The target is a DUF722 domain-containing protein from Lactococcus.

Target sequence: MVDPLDELMSDYITGMLEVKINYIKKTNTSIKNEHMLENNRDYQKKCVQKEVLDGMMVSIENLLIKQIIIARFKYHLTWVNVGKRVCVEESTARKQYVKFKKELRKNLTTPLNEE

Starting nanobody, numbered sequentially rather than by an antibody scheme: EVQLVESGGGLVKPGGSLRLSCAASGRTSDLSIMAWFRQAPGKEREFVSAILRSGVALYADSVKGRFTISRDNAKNSLYLQMNSLRAEDTAVYYCAARDRYVPASSPDRLAYWGQGTLVTVSS

Co-folded model of the target and the binder:
């Protein structure tokens, strides 16, 4: 089963998320489309996703998880080769990424829980 | 294009409190992330806290429950309330900010930095 957060991470690290946001913005913010953009749920969702990921990347104290994410999603390494690249066992690399995804999921849903 | 100026540092005894301020000027309406970092002598700069445009706040584990970040968009100001200060909190504290137009290829980069304000926690 493909975790949607993995696709989000790939889009984020490769720059595709920003490309997708900018495309929606261009097609919806000509002179008269500002109201449509504010009500575009996909645009708003992607903007929140990017904002949260930007903040989490700034907040990283442990460079290991940053290196793991880059190896996995920018360089497209298998988890075995991610482990080799960052000099840890594959299971350690996977566990670090699972912890990162848990925090990401929490931060993406926190505003919804406060409604 | 954005200038950041910190204030509020000083000498305080362990257990005390300080409130840091950072005044932002220039094109501040486009800032997506504002953050506090610190650097102790002989150590690498480390993350303290960040506040997102949405208001979501992030904290380093070492400061959770003791520090509170806040942002006043009307005054273009960032604040860090520091309580229960410890000797290990001694550092130069930097205000930093990211323009929301920074390319995704640099997701951990903060474009604007202040000059820092010294916090000393000592008996």
């Amino acid at each position: 089963m493909v975790d949607p957060l993995d696709e989000l991470m790939s889009d984020y690290i490769t720059g595709m998320l920003e490309v997708k946001i900018n495309y929606i913005k261009k097609t919806n913010t000509s002179i008269k489309n500002e109201h449509m953009l504010e009500n575009n749920r996909d645009y708003q969702k992607k903007c929140v996703q990017k904002e949260v990921l930007d903040g989490m990347m700034v907040s990283i104290e442990n460079l290991l998880i940053k290196q793991i994410i880059i190896a996995r999603f920018k360089y497209h390494l298998t988890w075995v080769n991610v482990g080799k690249r960052v000099c840890v066992e594959e299971s350690t690399a996977r566990k670090q990424y699972v912890k990162f995804k848990k925090e990401l999921r929490k931060n993406l849903t926190t505003p919804l829980n406060e409604e | 294009e954005v200038q950041l100026v910190e204030s509020g540092g000083g000498l305080v005894k362990p257990g005390g409190s300080l409130r840091l301020s950072c005044a932002a000027s220039g094109r501040t309406s486009d800032l997506s992330i504002m953050a506090w970092f610190r650097q102790a002598p002989g150590k690498e700069r480390e993350f303290v806290s960040a506040i997102l445009r949405s208001g979501v706040a992030l904290y380093a584990d070492s400061v959770k429950g003791r520090f509170t970040i806040s942002r006043d968009n009307a005054k273009n100001s960032l604040y860090l309330q520091m309580n229960s200060l410890r000797a290990e909190d001694t550092a130069v504290y930097y205000c930093a900010a990211r323009d929301r137009y920074v390319p995704a290829s640099s997701p951990d980069r903060l474009a604007y930095w202040g000059q820092g304000t010294l916090v000393t926690v000592s008996s």

All structures and outcomes here are computed predictions, with nothing measured in a lab.

## Variant 1

Problem: Explain whether Leu58Val + Tyr101Phe gains or loses affinity compared with the starting design, the first parent.

Solution: It loses a great deal of predicted affinity. The binder's Leu58, in CDR2, lies against target Gly55 and Ser59, while its Tyr101, in CDR3, has no steady partner. The variant cannot be placed reliably on the target. Valine may be too short to reach the helix, but this pair does not separate the two substitutions.

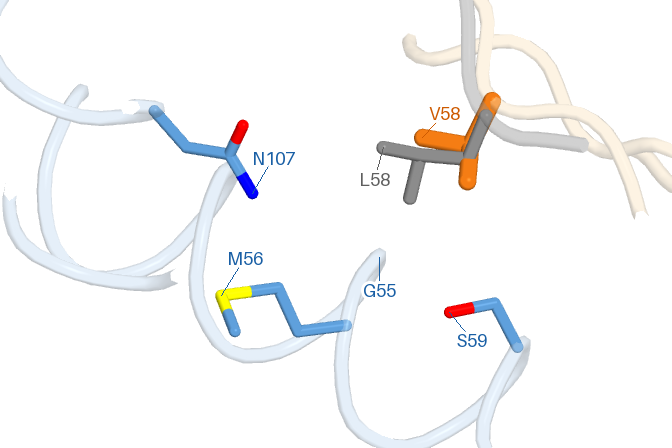
Leu58Val, with the old side chain gray, the new one orange, and target Gly55, Met56, Ser59 and Asn107 blue. Dashes in these pictures mark polar contacts in a single prediction; the discussion ignores those that don't recur across predictions.

## Variant 2

Problem: Evaluate how Pro107Arg + Asp108Asn affects the binder.

Solution: It probably matches the parent, which is kept. Both original CDR3 residues touch target Met57, and Asp108 forms a salt bridge with target Lys66. Asn108 only grazes that patch, while Arg107 rests on target Tyr12 and hydrogen-bonds to its backbone. Binder Asp61 also ceases to sit near the like-charged target Glu61. Gains and losses may cancel.

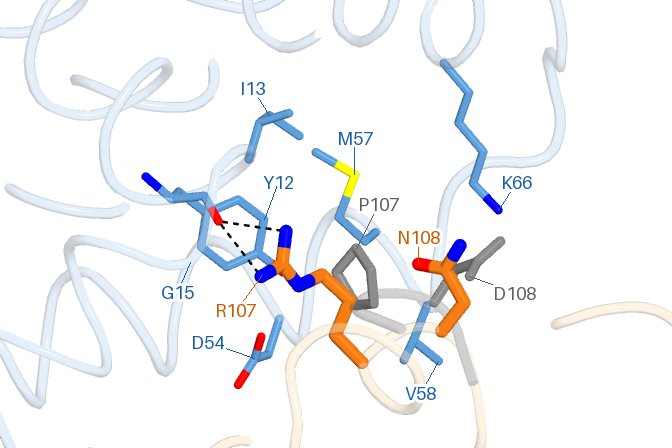
Pro107Arg + Asp108Asn near target Tyr12, Met57, Val58 and Lys66.

## Variant 3

Problem: Does Ile33Val + Asp108Asn give better affinity than the parent has?

Solution: No, predicted affinity is poorer. The binder's Ile33, in CDR1, presses against target Asp54. Valine trims a carbon from that side chain, and asparagine removes the charge that pairs with target Lys66. Either could matter, and the modelled complex is too uncertain to show new contacts.

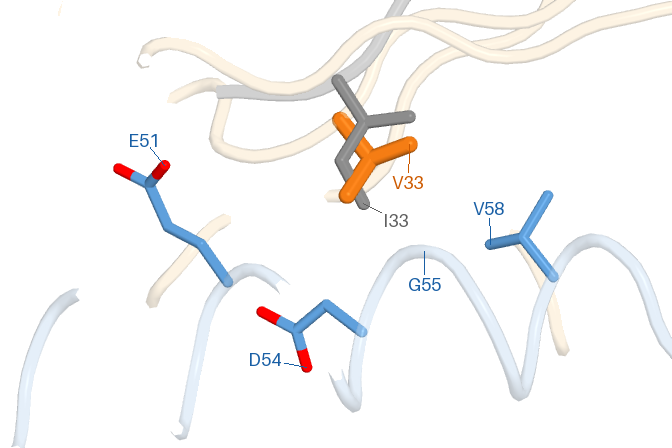
Ile33Val beside target Glu51, Asp54, Gly55 and Val58.

## Variant 4

Problem: Rate Leu52His + Leu58Thr: helps, hurts, or neutral?

Solution: It hurts predicted binding badly. The parent's two CDR2 leucines cover a stretch of target helix, Leu52 at Glu51 and Val52, and Leu58 at Gly55 and Ser59. No dependable binding arrangement emerges for the variant. Both replacements are more polar, so they plausibly give up hydrophobic packing.

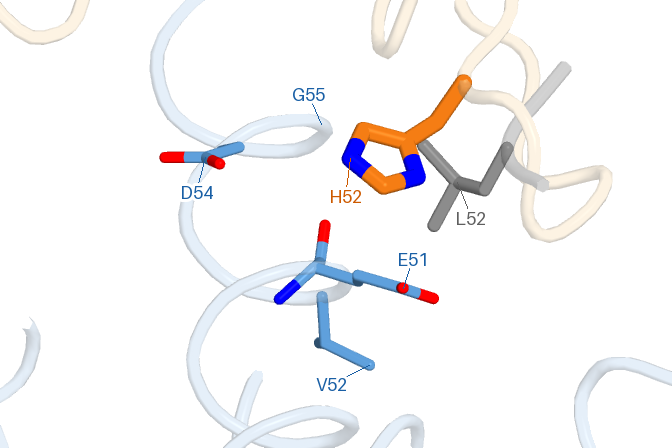
Leu52His beside target Glu51, Val52, Asp54 and Gly55.

## Variant 5

Problem: Does Arg100Tyr + Leu110Tyr strengthen the binder's hold on the target?

Solution: No, modelled binding gets much weaker. In the parent's CDR3, Arg100 sits near another positive charge, target Lys25, and Leu110 meets target Val58. Removing a repulsion looks attractive, but a bulky tyrosine may not fit where the leucine does. With the variant's placement uncertain, neither substitution can be singled out.

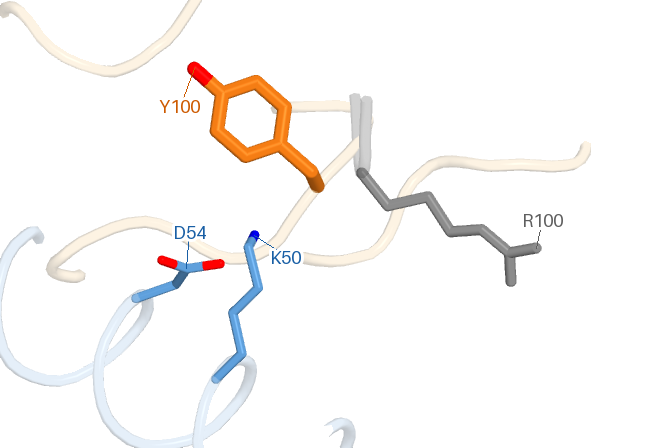
Arg100Tyr overlaid on the parent's pose, near target Lys50 and Asp54.

## Variant 6

Problem: Would you call Leu52Met a gain or a loss for binding?

Solution: Seemingly a loss, as modelled. Leucine nestles against target Glu51 and Val52, whereas the methionine variant finds no convincing position. Methionine is also hydrophobic, but unbranched and more flexible, which suggests that shape matters here as well as greasiness.

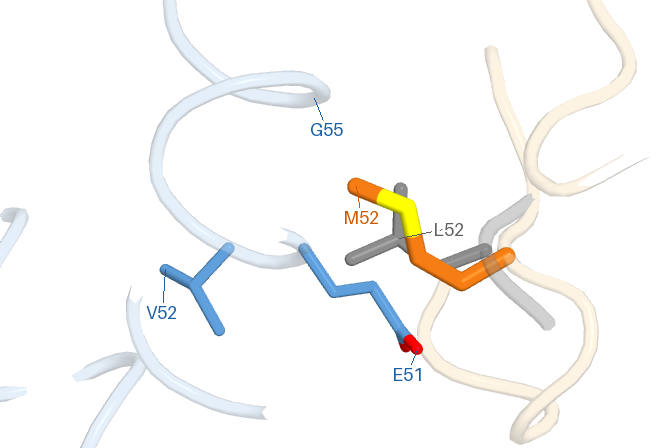
Leu52Met overlaid on the parent's pose, beside target Glu51, Val52 and Gly55.

## Variant 7

Problem: Explain whether Ile33Val + Leu52Trp gains or loses affinity compared with the parent.

Solution: It loses predicted affinity heavily. The binder side chain against target Asp54 shrinks, while the one against target Glu51 and Val52 becomes a large double ring. The new contacts are unresolved. Crowding by tryptophan is plausible, though valine may share the blame.

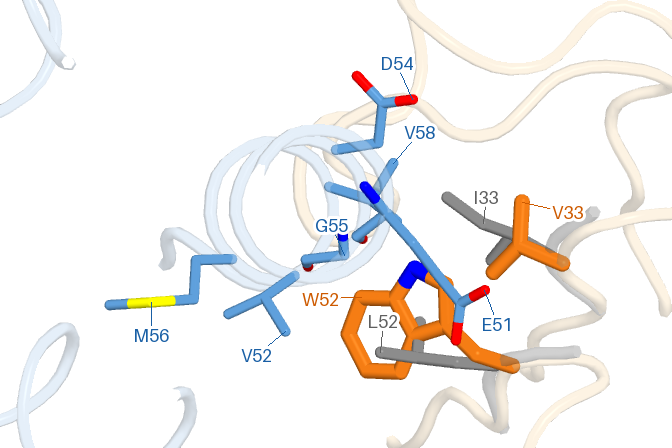
Ile33Val + Leu52Trp overlaid on the parent's pose, with target Glu51, Val52, Asp54 and Gly55.

## Variant 8

Problem: Evaluate how Ala104Ser + Pro107Gly affects the binder.

Solution: It probably outperforms the parent, and it becomes the new one. In CDR3, Ala104 only brushes target Tyr12, but Ser104 settles against it and makes a backbone hydrogen bond with target Glu18. Gly107 gives up proline's contact with target Met57, and binder Asp61 is no longer close to target Glu61. Glycine's flexibility may let the loop seat better, but the credit belongs to the pair.

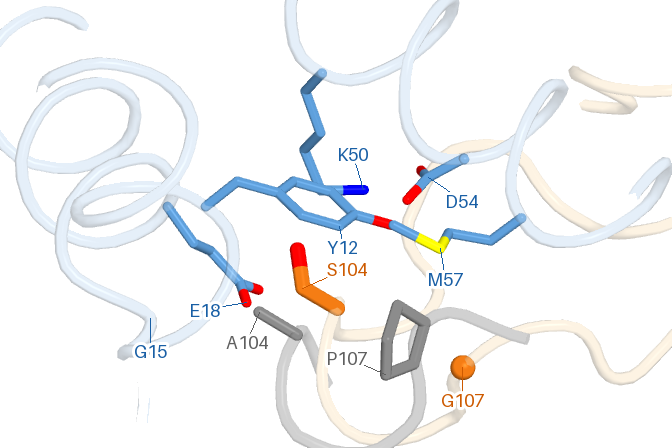
Ala104Ser + Pro107Gly near target Tyr12, Glu18 and Met57.

## Variant 9

Problem: Does Leu58Val give better affinity than the new parent has?

Solution: No, computed affinity is far poorer. In this parent, Leu58 lies on target Gly55 and Met56, and valine alone is enough to leave the complex ill defined. Glycine has no side chain, so it leaves a hollow on the helix that leucine may reach into and valine may not. This substitution could also account for Variant 1.

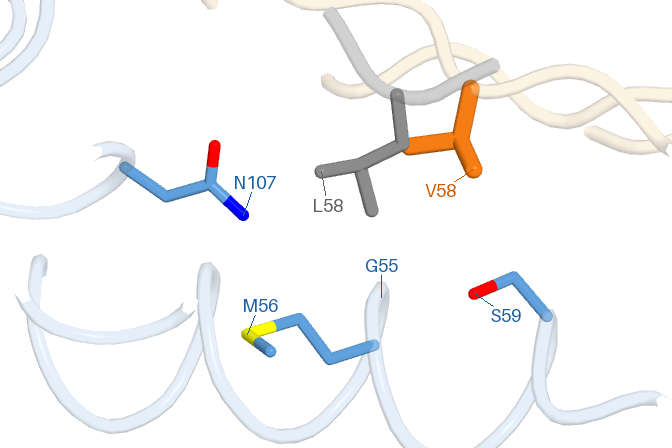
Leu58Val facing target Gly55, Met56, Ser59 and Asn107.

## Variant 10

Problem: Rate Leu58Val + Arg100Leu: helps, hurts, or neutral?

Solution: It hurts greatly in the prediction. Binder Arg100 now only skims target Lys50, so it has little contact to lose, whereas Leu58 covers target Gly55 and Met56. The variant has no trustworthy placement. Leu58Val does similar damage alone, and Arg100Leu fails to rescue it.

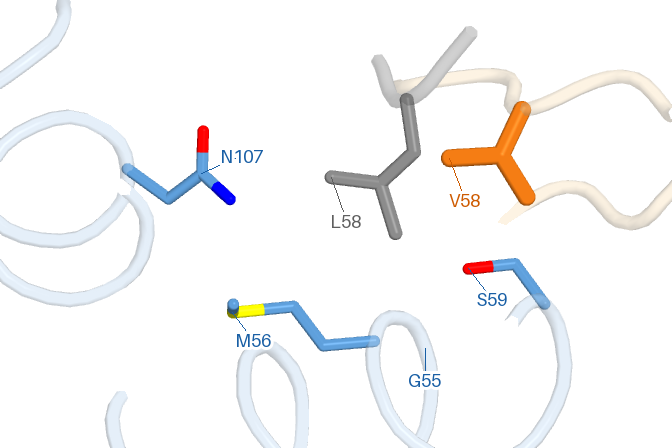
Leu58Val with target Gly55, Met56, Ser59 and Asn107.

## Variant 11

Problem: Does Ile33Tyr strengthen the binder's hold on the target?

Solution: No, binding is expected to weaken. Isoleucine fits against target Asp54, but with tyrosine the binder's position becomes uncertain. The aromatic ring may need more room than there is between CDR1 and the helix.

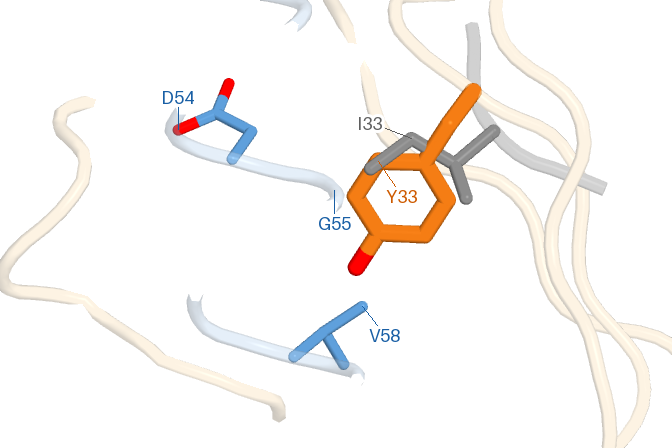
Ile33Tyr beside target Asp54, Gly55 and Val58.

## Variant 12

Problem: In your view, is Leu52Phe a gain or a loss for binding?

Solution: Seemingly a large loss in predicted binding. Leucine's packing against target Glu51 and Val52 gives way to an unreliable model. Since both a rigid ring and flexible methionine fall short, the site appears to prefer leucine's compact, branched shape.

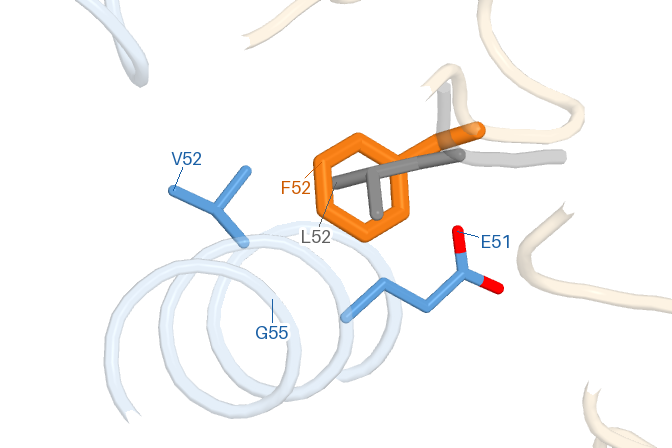
Leu52Phe beside target Glu51, Val52 and Gly55.

## Variant 13

Problem: Explain whether Val102Leu gains or loses affinity compared with the parent.

Solution: Neither; predicted affinity is conserved, and the parent stays. This CDR3 position makes a backbone hydrogen bond with target Lys50 whether it holds valine or leucine. A main-chain contact can survive a change of side chain, which probably explains the tolerance.

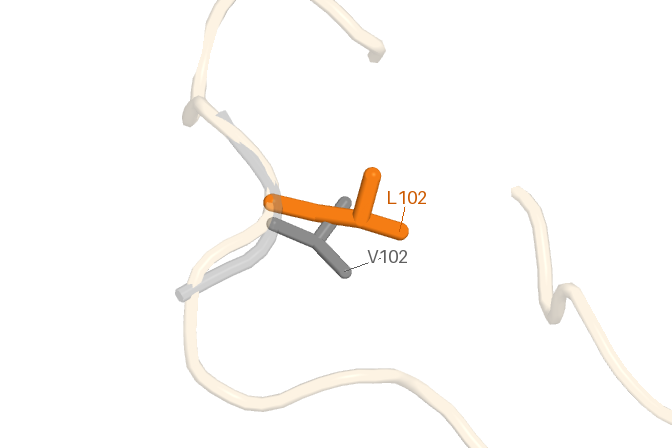
Val102Leu, with no target residue near enough to draw.

## Variant 14

Problem: Evaluate how Ile33Thr + Leu58Met affects the binder.

Solution: It probably underperforms the parent by a wide margin. Threonine makes the side chain facing target Asp54 smaller and more polar, and methionine replaces the branched leucine over target Gly55 and Met56. No new contacts can be assigned with confidence. Packing may suffer at either site or at both.

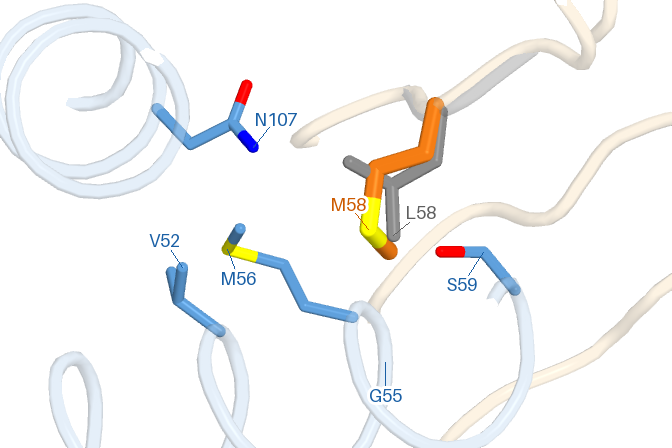
Leu58Met overlaid on the parent's pose, near target Gly55, Met56 and Ser59.

## Variant 15

Problem: Does Asp108Asn give better affinity than the parent has?

Solution: No, predicted affinity is about equal, so the binder keeps Asp108. Asparagine loses the salt bridge to target Lys66, but still touches target Met57 and adds target Val58. The charge therefore seems dispensable. That points to Ile33Val as the likelier cause of the loss in Variant 3, although the parent differs.

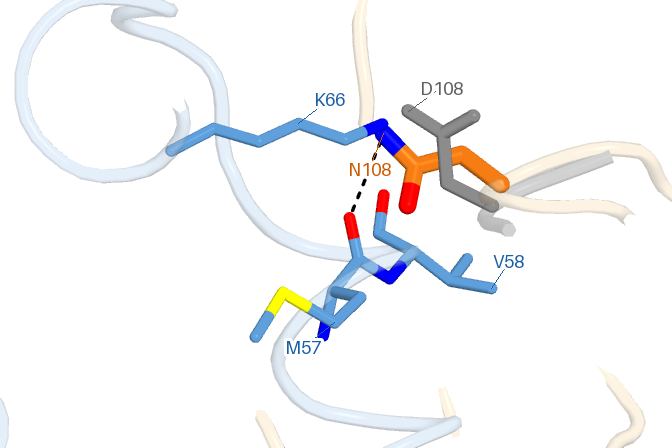
Asp108Asn beside target Met57, Val58 and Lys66.

## Variant 16

Problem: Rate Ile33Arg + Tyr101His: helps, hurts, or neutral?

Solution: It hurts modelled binding severely. In the parent, Ile33 leans on target Asp54 and Tyr101 hardly reaches target Lys25. Arginine might seem a natural partner for aspartate, yet no credible complex results. Its long, charged side chain may not fit the space, though histidine's share is unknown.

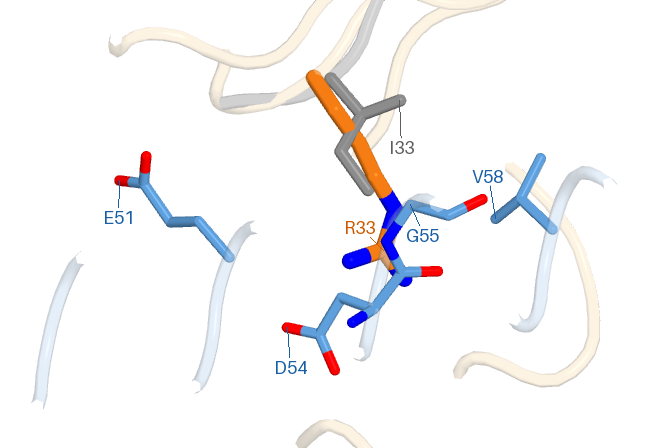
Ile33Arg overlaid on the parent's pose, with target Glu51, Asp54, Gly55 and Val58.

## Variant 17

Problem: Does Ala111Asp strengthen the binder's hold on the target?

Solution: Yes, it strengthens predicted binding and is carried into the parent. Neither alanine nor aspartate at this CDR3 position keeps contact with the target. Elsewhere, binder Leu58 regains target Ser59, and binder Ser104 loses its hydrogen bond with target Glu18. These contacts do not clearly explain the gain.

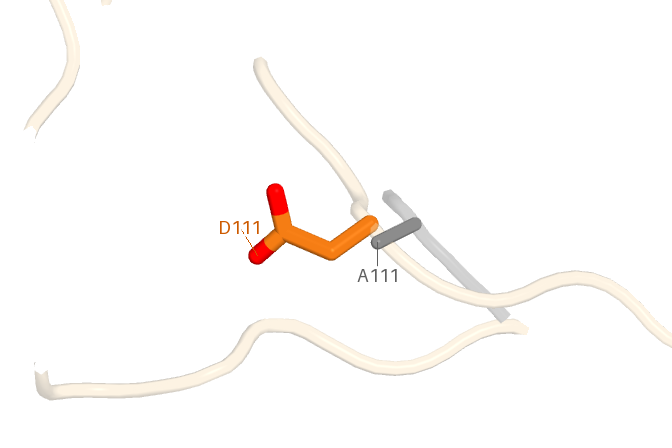
Ala111Asp, with no target residue close enough to show.

## Variant 18

Problem: Would you judge Ile33Tyr + Leu52Asn a gain or a loss for binding?

Solution: Seemingly a heavy loss, by prediction. The parent's Ile33 meets target Asp54 and its Leu52 meets target Glu51 and Val52, while the variant's contacts cannot be established. Tyrosine alone is unfavorable in Variant 11, and polar asparagine may add to the harm by removing hydrophobic packing.

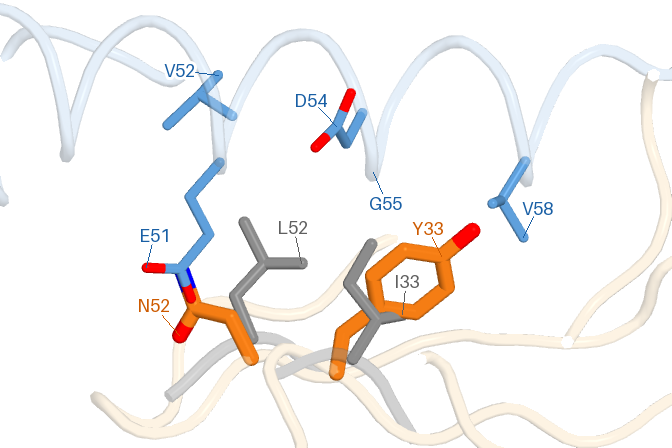
Ile33Tyr + Leu52Asn near target Glu51, Val52, Asp54, Gly55 and Val58.

## Variant 19

Problem: Explain whether Ala57Thr + Ser106Ile gains or loses affinity compared with the parent.

Solution: It gains predicted affinity, and both substitutions are kept. Binder position 57, in CDR2, has no lasting target contact before or after. Ser106, in CDR3, has none either, but Ile106 reaches target Met57 and Ile70. Covering these nonpolar side chains is a plausible source of the gain, although neither substitution is tested alone.

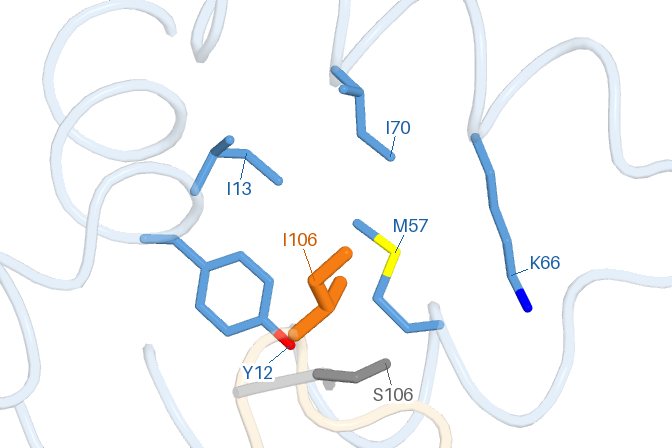
Ser106Ile among target Tyr12, Ile13, Met57, Lys66 and Ile70.

## What this target wants

The best design is Variant 19, which carries Ala57Thr + Ala104Ser + Ser106Ile + Pro107Gly + Ala111Asp. It is predicted to bind far better than the starting nanobody, with a confidently modelled interface.

Final sequence: EVQLVESGGGLVKPGGSLRLSCAASGRTSDLSIMAWFRQAPGKEREFVSAILRSGVTLYADSVKGRFTISRDNAKNSLYLQMNSLRAEDTAVYYCAARDRYVPSSIGDRLDYWGQGTLVTVSS

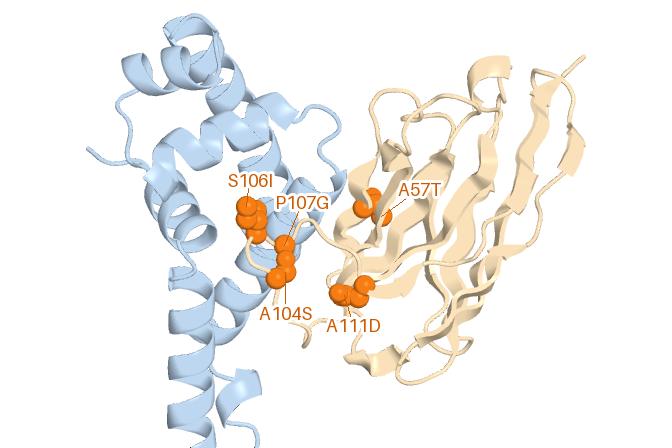
The final complex, with the target pale blue, the binder pale orange, and side chains that differ from the start as orange spheres.

The predictions favor closely fitted hydrophobic side chains along the target helix from Glu51 to Ser59. The binder's Ile33, Leu52 and Leu58 appear central: every variant that alters one of them fares worse, and each position has a single substitution showing its sensitivity. Branched aliphatic residues of just these sizes are preferred. Binder Phe37, Phe47 and Leu110 add packing around target Val58.

Polar contacts accompany this core. Binder Arg53 and Ser54 hydrogen-bond to target Glu51, and binder Arg98 forms a salt bridge with target Asp54, although no variant tests them. The salt bridge from binder Asp108 seems optional, and binder position 102 accepts valine or leucine.

The favored changes lie mostly in the later part of CDR3: serine at 104 together with glycine at 107, aspartate at 111, and a hydrophobic isoleucine at 106, introduced with threonine at 57. The predictions thus favor keeping the core intact and refining the loop beside it, while avoiding shorter, more polar, more flexible or aromatic replacements at binder positions 33, 52 and 58.